# Reading a minibinder interface, edit by edit

A tyrosine stands on a helix of the target, the transcriptional activator ligand binding domain protein, near a pair of arginines and several proline-bearing loops. A 73-residue minibinder faces this site. All structures and binding outcomes here come from computer prediction, not measurement.

Target sequence: MHTDRPETRTLTTQPTAVRRALLHSDELSSWLPRAFGDVAVFLYRQGIAPKGYPFARYHPHSDGRVHVEAGFPVADPITGDSTVVPSSLPGGHVVAAWHNGPADQLRHAYHAITTWLTDQDATPTGDAWEIYHDLPAHNPHHHRTEVVQPITLTAARV

Starting binder: SEEEEIMEFLISLFEIAEELEDEGASPEEISERLEKEIEKSPYAEKVRKILEEYPYVSPATFGIILLIYFYPR

Folding the sequences together gives this model.
Amino acid sequence: MHTDRPETRTLTTQPTAVRRALLHSDELSSWLPRAFGDVAVFLYRQGIAPKGYPFARYHPHSDGRVHVEAGFPVADPITGDSTVVPSSLPGGHVVAAWHNGPADQLRHAYHAITTWLTDQDATPTGDAWEIYHDLPAHNPHHHRTEVVQPITLTAARV
Amino acid sequence: SEEEEIMEFLISLFEIAEELEDEGASPEEISERLEKEIEKSPYAEKVRKILEEYPYVSPATFGIILLIYFYPR
Repeated sequence: MHTDRPETRTLTTQPTAVRRALLHSDELSSWLPRAFGDVAVFLYRQGIAPKGYPFARYHPHSDGRVHVEAGFPVADPITGDSTVVPSSLPGGHVVAAWHNGPADQLRHAYHAITTWLTDQDATPTGDAWEIYHDLPAHNPHHHRTEVVQPITLTAARV
Repeated sequence: SEEEEIMEFLISLFEIAEELEDEGASPEEISERLEKEIEKSPYAEKVRKILEEYPYVSPATFGIILLIYFYPR
């Protein structure tokens, strides 16, 4: 298991195609792969190629559940249907950390980002998202996942 | 093209698996049904090669298999 040192970059606003759900955390492991499959089939049927790896973005909910949107980046906004809808990921400054290992250990990447934010006096500007660079294959415990946290950098004093 | 036909076939397997899961079928029942569909198809050998990389096939896992074949390199 390995988490790399967080690094910053600047993104442009990224159109996405997603499914959304309000879920308890124990429902995610069954829901996410089906959601990715549903979005992939939708895009294939529309003749739209995804622009990158699948992702999930989580928004906390007050009743202990989580709003999740999961799907793929796309070149242009889609016209959705009742299930697969257009969304976007915010542009601007982000800090990102890589995790290579089981998904249930992603807390290490989030911890690295939190430590980085404190050290750099940076402010999160929205909810983070996870980008899944490996799919289950020969060893499902060796997954590369990137956690991306949108931020506002404090103006440099030095 | 053969690639399009295989993709449509894999999509049909995904949809069958989703329907069976929604009806309460066990993982074993789903696997047995998908194996029958694969054996009947003209793509059995290629599909089995794909599935050898993913030793468990469930509705959740099957969505991931579609990502491998749809996902740009």

Binder helix 1 lies along target R34, G37, V41, Y44 and R45. Helix 4 and the loop after it reach target P33, P50, Y53, F72 and L135. Each trial edits the binder and is compared with the running best, initially the starting design.

## Trial 1

Q: Binder E4 grazes target Y44, D22 pairs with R34, F70 packs against Y44 and P50, and Y71 touches G52 and hydrogen-bonds to the Y53 backbone. What follows from E4->A, D22->Q, F70->E and Y71->I?

A: The variant ranks lower and has no reliable pose. Placing a charge among nonpolar neighbors at position 70 may be costly, but no edit is isolated.

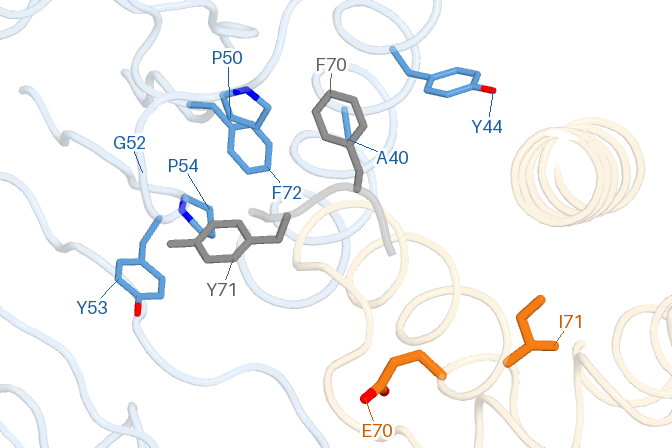
Binder edits F70->E and Y71->I near target Y44, P50 and Y53, with old side chains gray, new ones orange and target residues blue. The close-ups each come from a single predicted structure, whose polar contacts are dashed; the text follows the consensus of the predictions, so the two can differ.

## Trial 2

Q: Binder I11 nestles against target V41, Y44 and R45. How does I11->Y fare?

A: Predicted affinity falls sharply, and the binder cannot be placed with confidence. A tyrosine ring is probably too bulky for this space between helices.

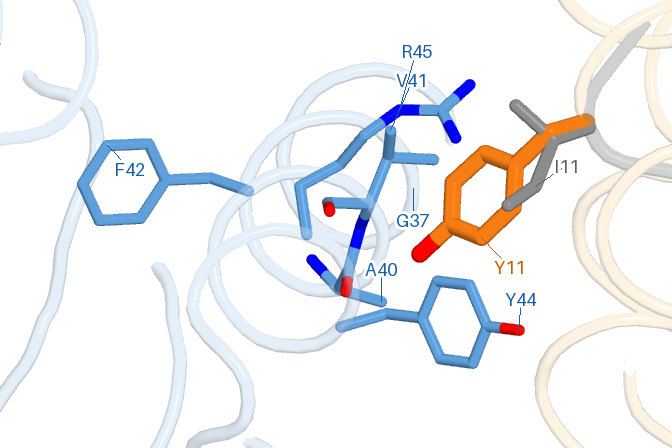
Binder edit I11->Y beside target V41, Y44 and R45.

## Trial 3

Q: Binder E53 brushes target H138, A60 rests on P33, Y71 meets G52 and Y53, and R73 has no lasting partner. What comes of E53->D, A60->E, Y71->L and R73->M?

A: This design ranks higher and becomes the running best, carrying all four edits forward. L71 packs against target P54, while D53, E60 and M73 make no stable contact. Binder Y56 gains target H138 and N139, and V57 gains A137. Better seating against the target's loops may help, though no single edit can take credit.

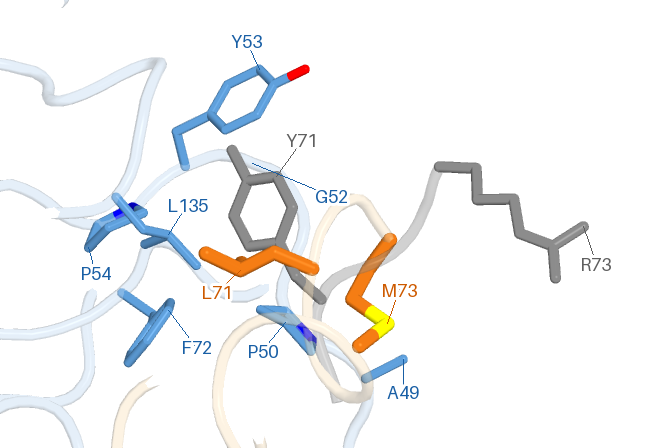
Binder edits Y71->L and R73->M, with target Y53, P54 and F72.

## Trial 4

Q: Binder F14 covers target G37, D38 and V41. What does F14->N do?

A: It underperforms badly in silico, leaving no trustworthy pose. Glycine's lack of a side chain leaves a flat patch on the target helix, which a ring likely covers much better than a small polar amide.

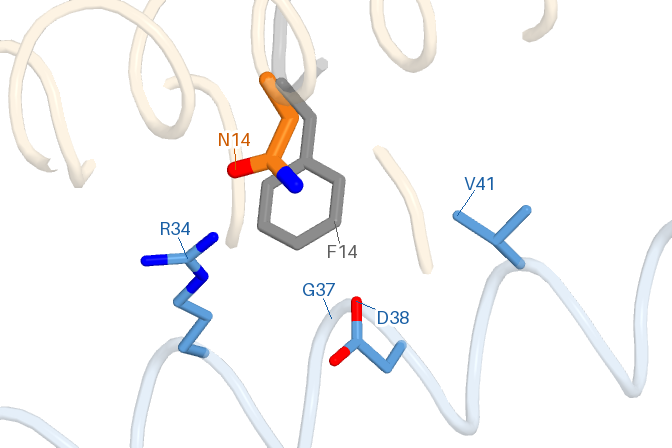
Binder edit F14->N opposite target G37, D38 and V41.

## Trial 5

Q: Binder Y56 lies against the target loop from A137 to P140. What is the effect of Y56->F?

A: Predicted affinity falls. F56 keeps no regular contact and binder V57 loses target A137, although E60 picks up P33. The hydroxyl may help the ring settle against this partly polar loop, but no hydrogen bond is seen to support that idea.

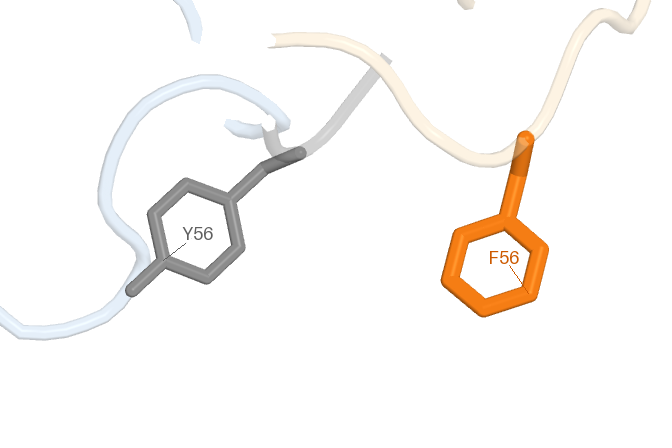
Binder edit Y56->F, with no target residue near enough to be drawn.

## Trial 6

Q: Binder E4 skims target Y44, E8 pairs with R45, E18 pairs with R34 near the like-charged D38, and P72 touches Y53. Where do E4->Q, E8->D, E18->I and P72->N leave the design?

A: It ranks lower. Q4 makes a backbone hydrogen bond with target Y44, D8 also bonds to Y44, and binder E15 takes over R45. I18 touches R34 without a salt bridge, N72 has no fixed partner, and binder Y54 and Y56 leave target H138. The losses may outweigh the gains, but the edits cannot be separated.

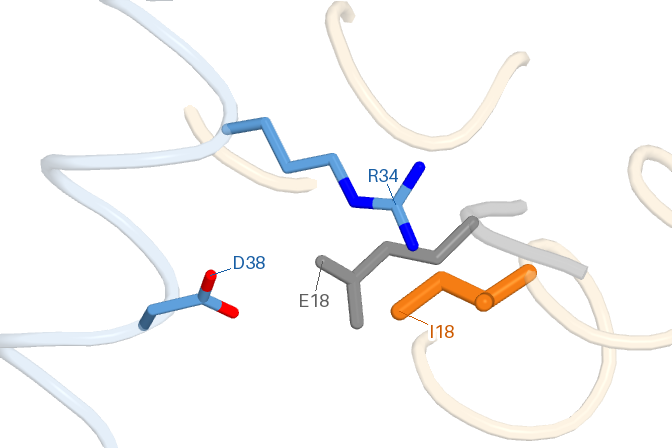
Binder edit E18->I near target R34 and D38.

## Trial 7

Q: Binder E8 and E21 form salt bridges with target R45 and R34, Y56 lines the A137 loop, and L71 touches P54. How do E8->K, E21->R, Y56->K and L71->K perform?

A: The design ranks far lower, with no dependable pose. Positive charges replacing the partners of two target arginines plausibly cause repulsion, although the lysines at 56 and 71 could also contribute.

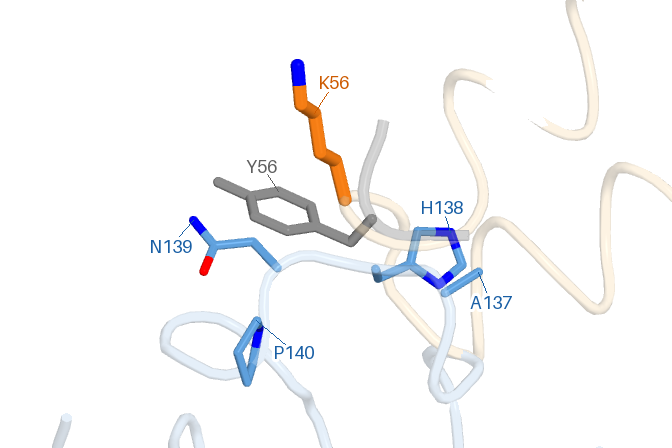
Binder edit Y56->K alongside target A137, H138, N139 and P140.

## Trial 8

Q: Binder E4 lightly touches target Y44, I11 meets V41, Y44 and R45, E18 pairs with R34, and I68 rests on L135. What happens with E4->D, I11->Y, E18->D and I68->V?

A: Predicted affinity drops steeply, and no convincing pose emerges. I11->Y alone had a similar effect in trial 2, so it may suffice here. Little can be concluded about the three shortened side chains.

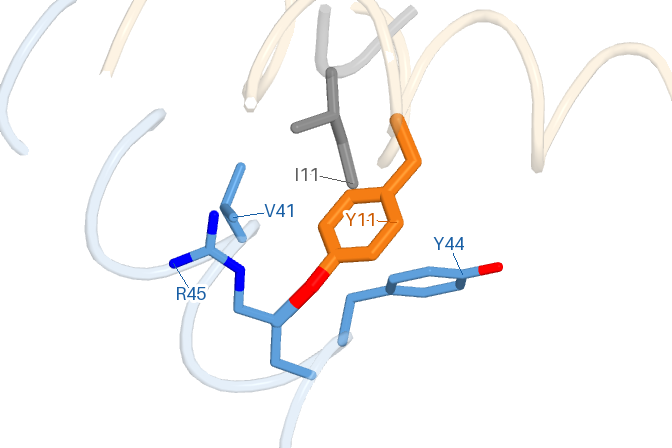
Binder edit I11->Y with target V41, Y44 and R45.

## Trial 9

Q: Binder F14 sits over target G37, D38 and V41. How does F14->Y compare?

A: It underperforms in silico. Y14 still covers G37 and V41, and adds hydrogen bonds to D38 and the target backbone at R34 and D38. These may not repay the cost of taking a hydroxyl out of water. Together with trial 4, this suggests a preference for a wholly nonpolar ring.

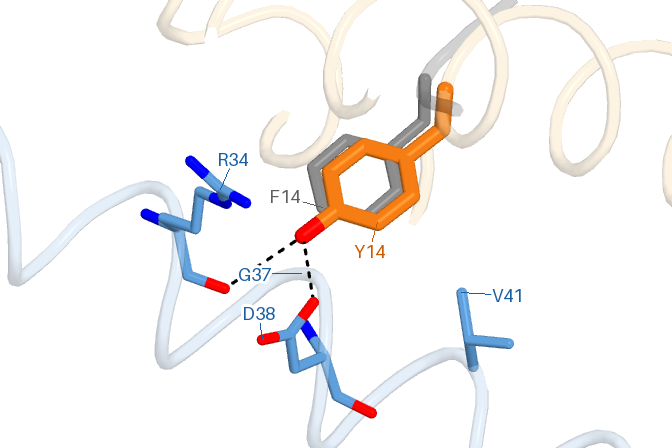
Binder edit F14->Y among target R34, G37, D38 and V41.

## Trial 10

Q: Binder E4 makes only glancing contact with target Y44. What does E4->L bring?

A: The variant ranks lower. L4 also just grazes Y44, so its nonpolar surface seems to buy little. Elsewhere, binder E8, E15 and E60 gain contacts, while Y54 and Y56 lose target H138. The contacts offer no clear explanation.

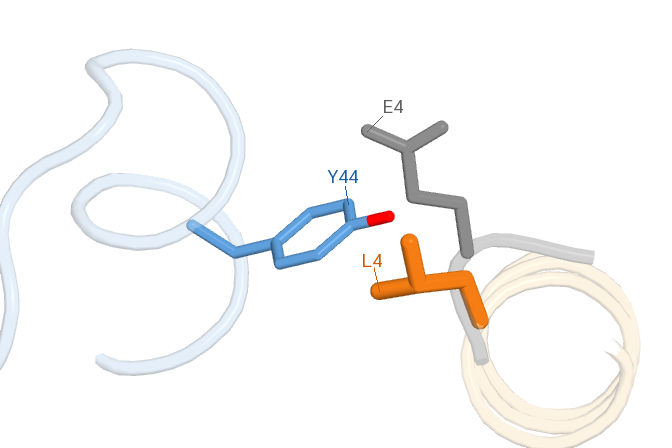
Binder edit E4->L near target Y44.

## Trial 11

Q: Binder E18 packs against target R34 and forms a salt bridge with it, but lies close to negatively charged D38. What results from E18->L?

A: Predicted affinity falls. L18 keeps the packing without the salt bridge, and binder Y56 and V57 lose contacts with the A137 loop. Removing the repulsion apparently does not compensate for leaving a nonpolar group between charged neighbors.

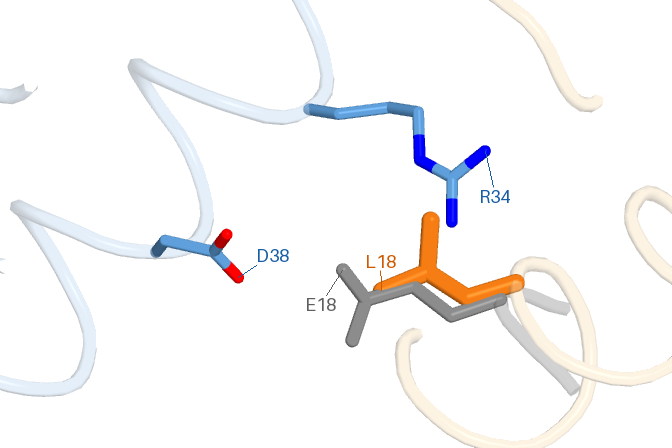
Binder edit E18->L beside target R34 and D38.

## Trial 12

Q: Binder L67 packs against target F36, F72 and L135. How does L67->T turn out?

A: It outperforms the running best by a wide margin in silico and replaces it. T67 touches target P54, F72 and L135. Binder E60 gains S30 and P33, and E15 replaces E8 as the partner of R45, while binder Y54 and Y56 let go of H138. The smaller side chain may allow helix 4 to settle more snugly.

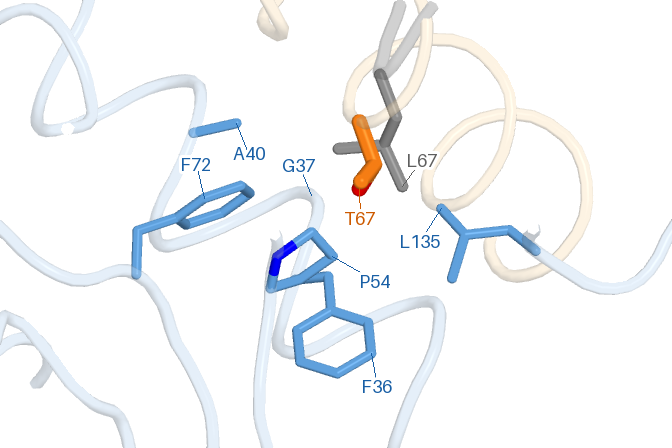
Binder edit L67->T amid target F36, P54, F72 and L135.

## Trial 13

Q: Binder M7 leans on target Y44. What changes with M7->F?

A: Predicted affinity rises, and this becomes the running best. F7 packs against the same tyrosine, and binder D53 gains target H138. A rigid aromatic ring probably offers Y44 a broader surface than flexible methionine does.

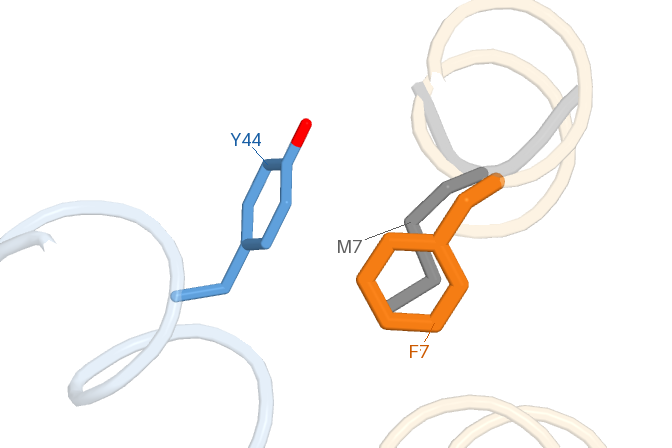
Binder edit M7->F next to target Y44.

## Trial 14

Q: Binder E18 pairs with target R34, with D38 close by. What is the outcome of E18->K?

A: The ranking is essentially unchanged, and E18 stays. K18 still packs against R34 but forms its salt bridge with D38. Either charge finds a partner here, which may explain why lysine is tolerated whereas leucine, in an earlier design, ranks lower.

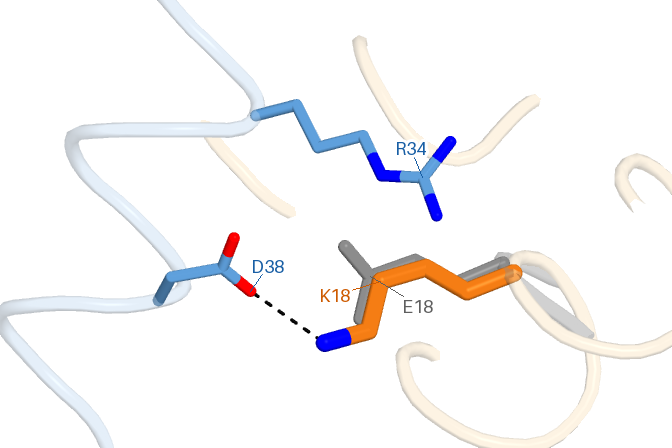
Binder edit E18->K with target R34 and D38.

## Trial 15

Q: Binder I64 rests against target P33. Where does I64->T rank?

A: It ranks about level, so the running best keeps I64. T64 only brushes target P33, L135 and P136, while binder I68 gains L135. That neighboring contact may offset the lighter packing.

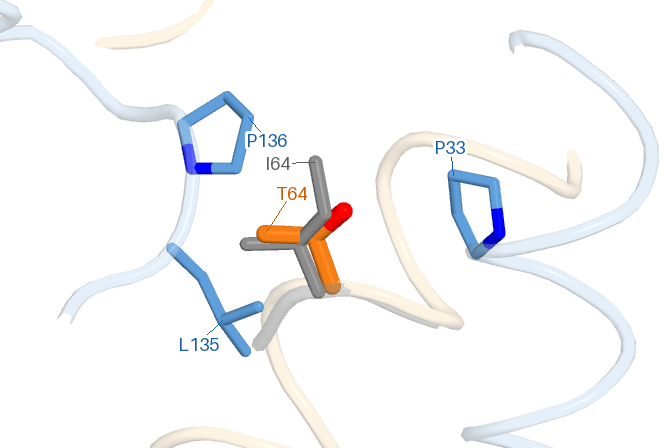
Binder edit I64->T near target P33, L135 and P136.

## Trial 16

Q: Binder E15 pairs with target R45, P55 has no consistent partner, I64 touches P33, and F70 sits among A40, L43, Y44, P50 and F72. What do E15->D, P55->A, I64->A and F70->R produce?

A: The variant underperforms heavily in silico and lacks a credible pose. As in trial 1, a charge replaces F70 in nonpolar surroundings. That is a likely cause, but neither trial tests it alone.

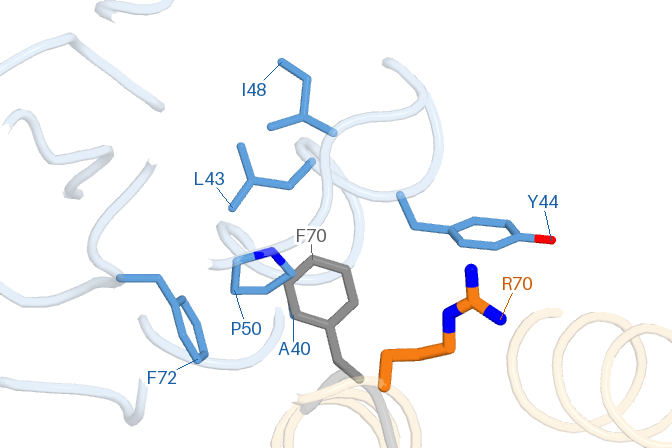
Binder edit F70->R among target A40, L43, Y44, P50 and F72.

## The resulting design

The overall best comes from trial 13 and carries M7->F, E53->D, A60->E, L67->T, Y71->L and R73->M. It ranks far higher than the start, with a confidently predicted interface.

Final binder: SEEEEIFEFLISLFEIAEELEDEGASPEEISERLEKEIEKSPYAEKVRKILEDYPYVSPETFGIILTIYFLPM

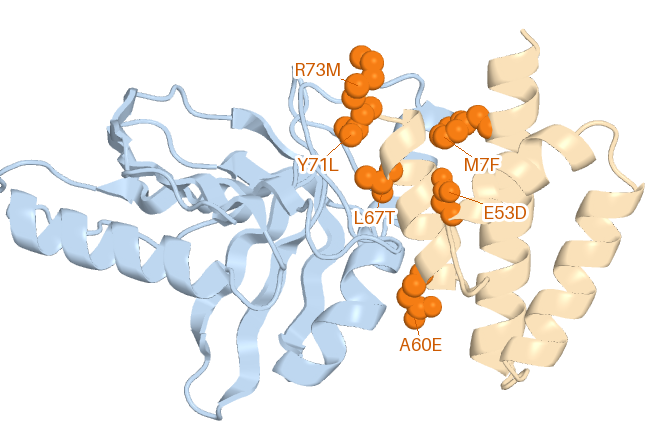
The final complex, with the target pale blue, the binder pale orange and side chains that differ from the start as orange spheres.

## What this target wants

Along binder helix 1, the predictions favor closely fitted nonpolar side chains: phenylalanine at 7 against target Y44, isoleucine at 11 against V41 and Y44, and phenylalanine at 14 over G37. Charged residues flank them, with binder E15 meeting target R45 and E18, E21 and D22 meeting R34. Lysine serves about equally at 18.

At helix 4, the predictions favor compact threonine over leucine at 67, facing target F36, P54, F72 and L135. Binder F70 and L71 supply nonpolar packing nearby, though neither is tested alone. Position 64 accepts isoleucine or threonine.

The predictions argue against tyrosine at 11, asparagine or tyrosine at 14, and leucine at 4 or 18. Phenylalanine at 56 also ranks lower, although Y56 is not among the final design's main contacts. Combined edits suggest, less firmly, avoiding a charge at 70 and positive charges at 8 and 21, opposite the target's arginines.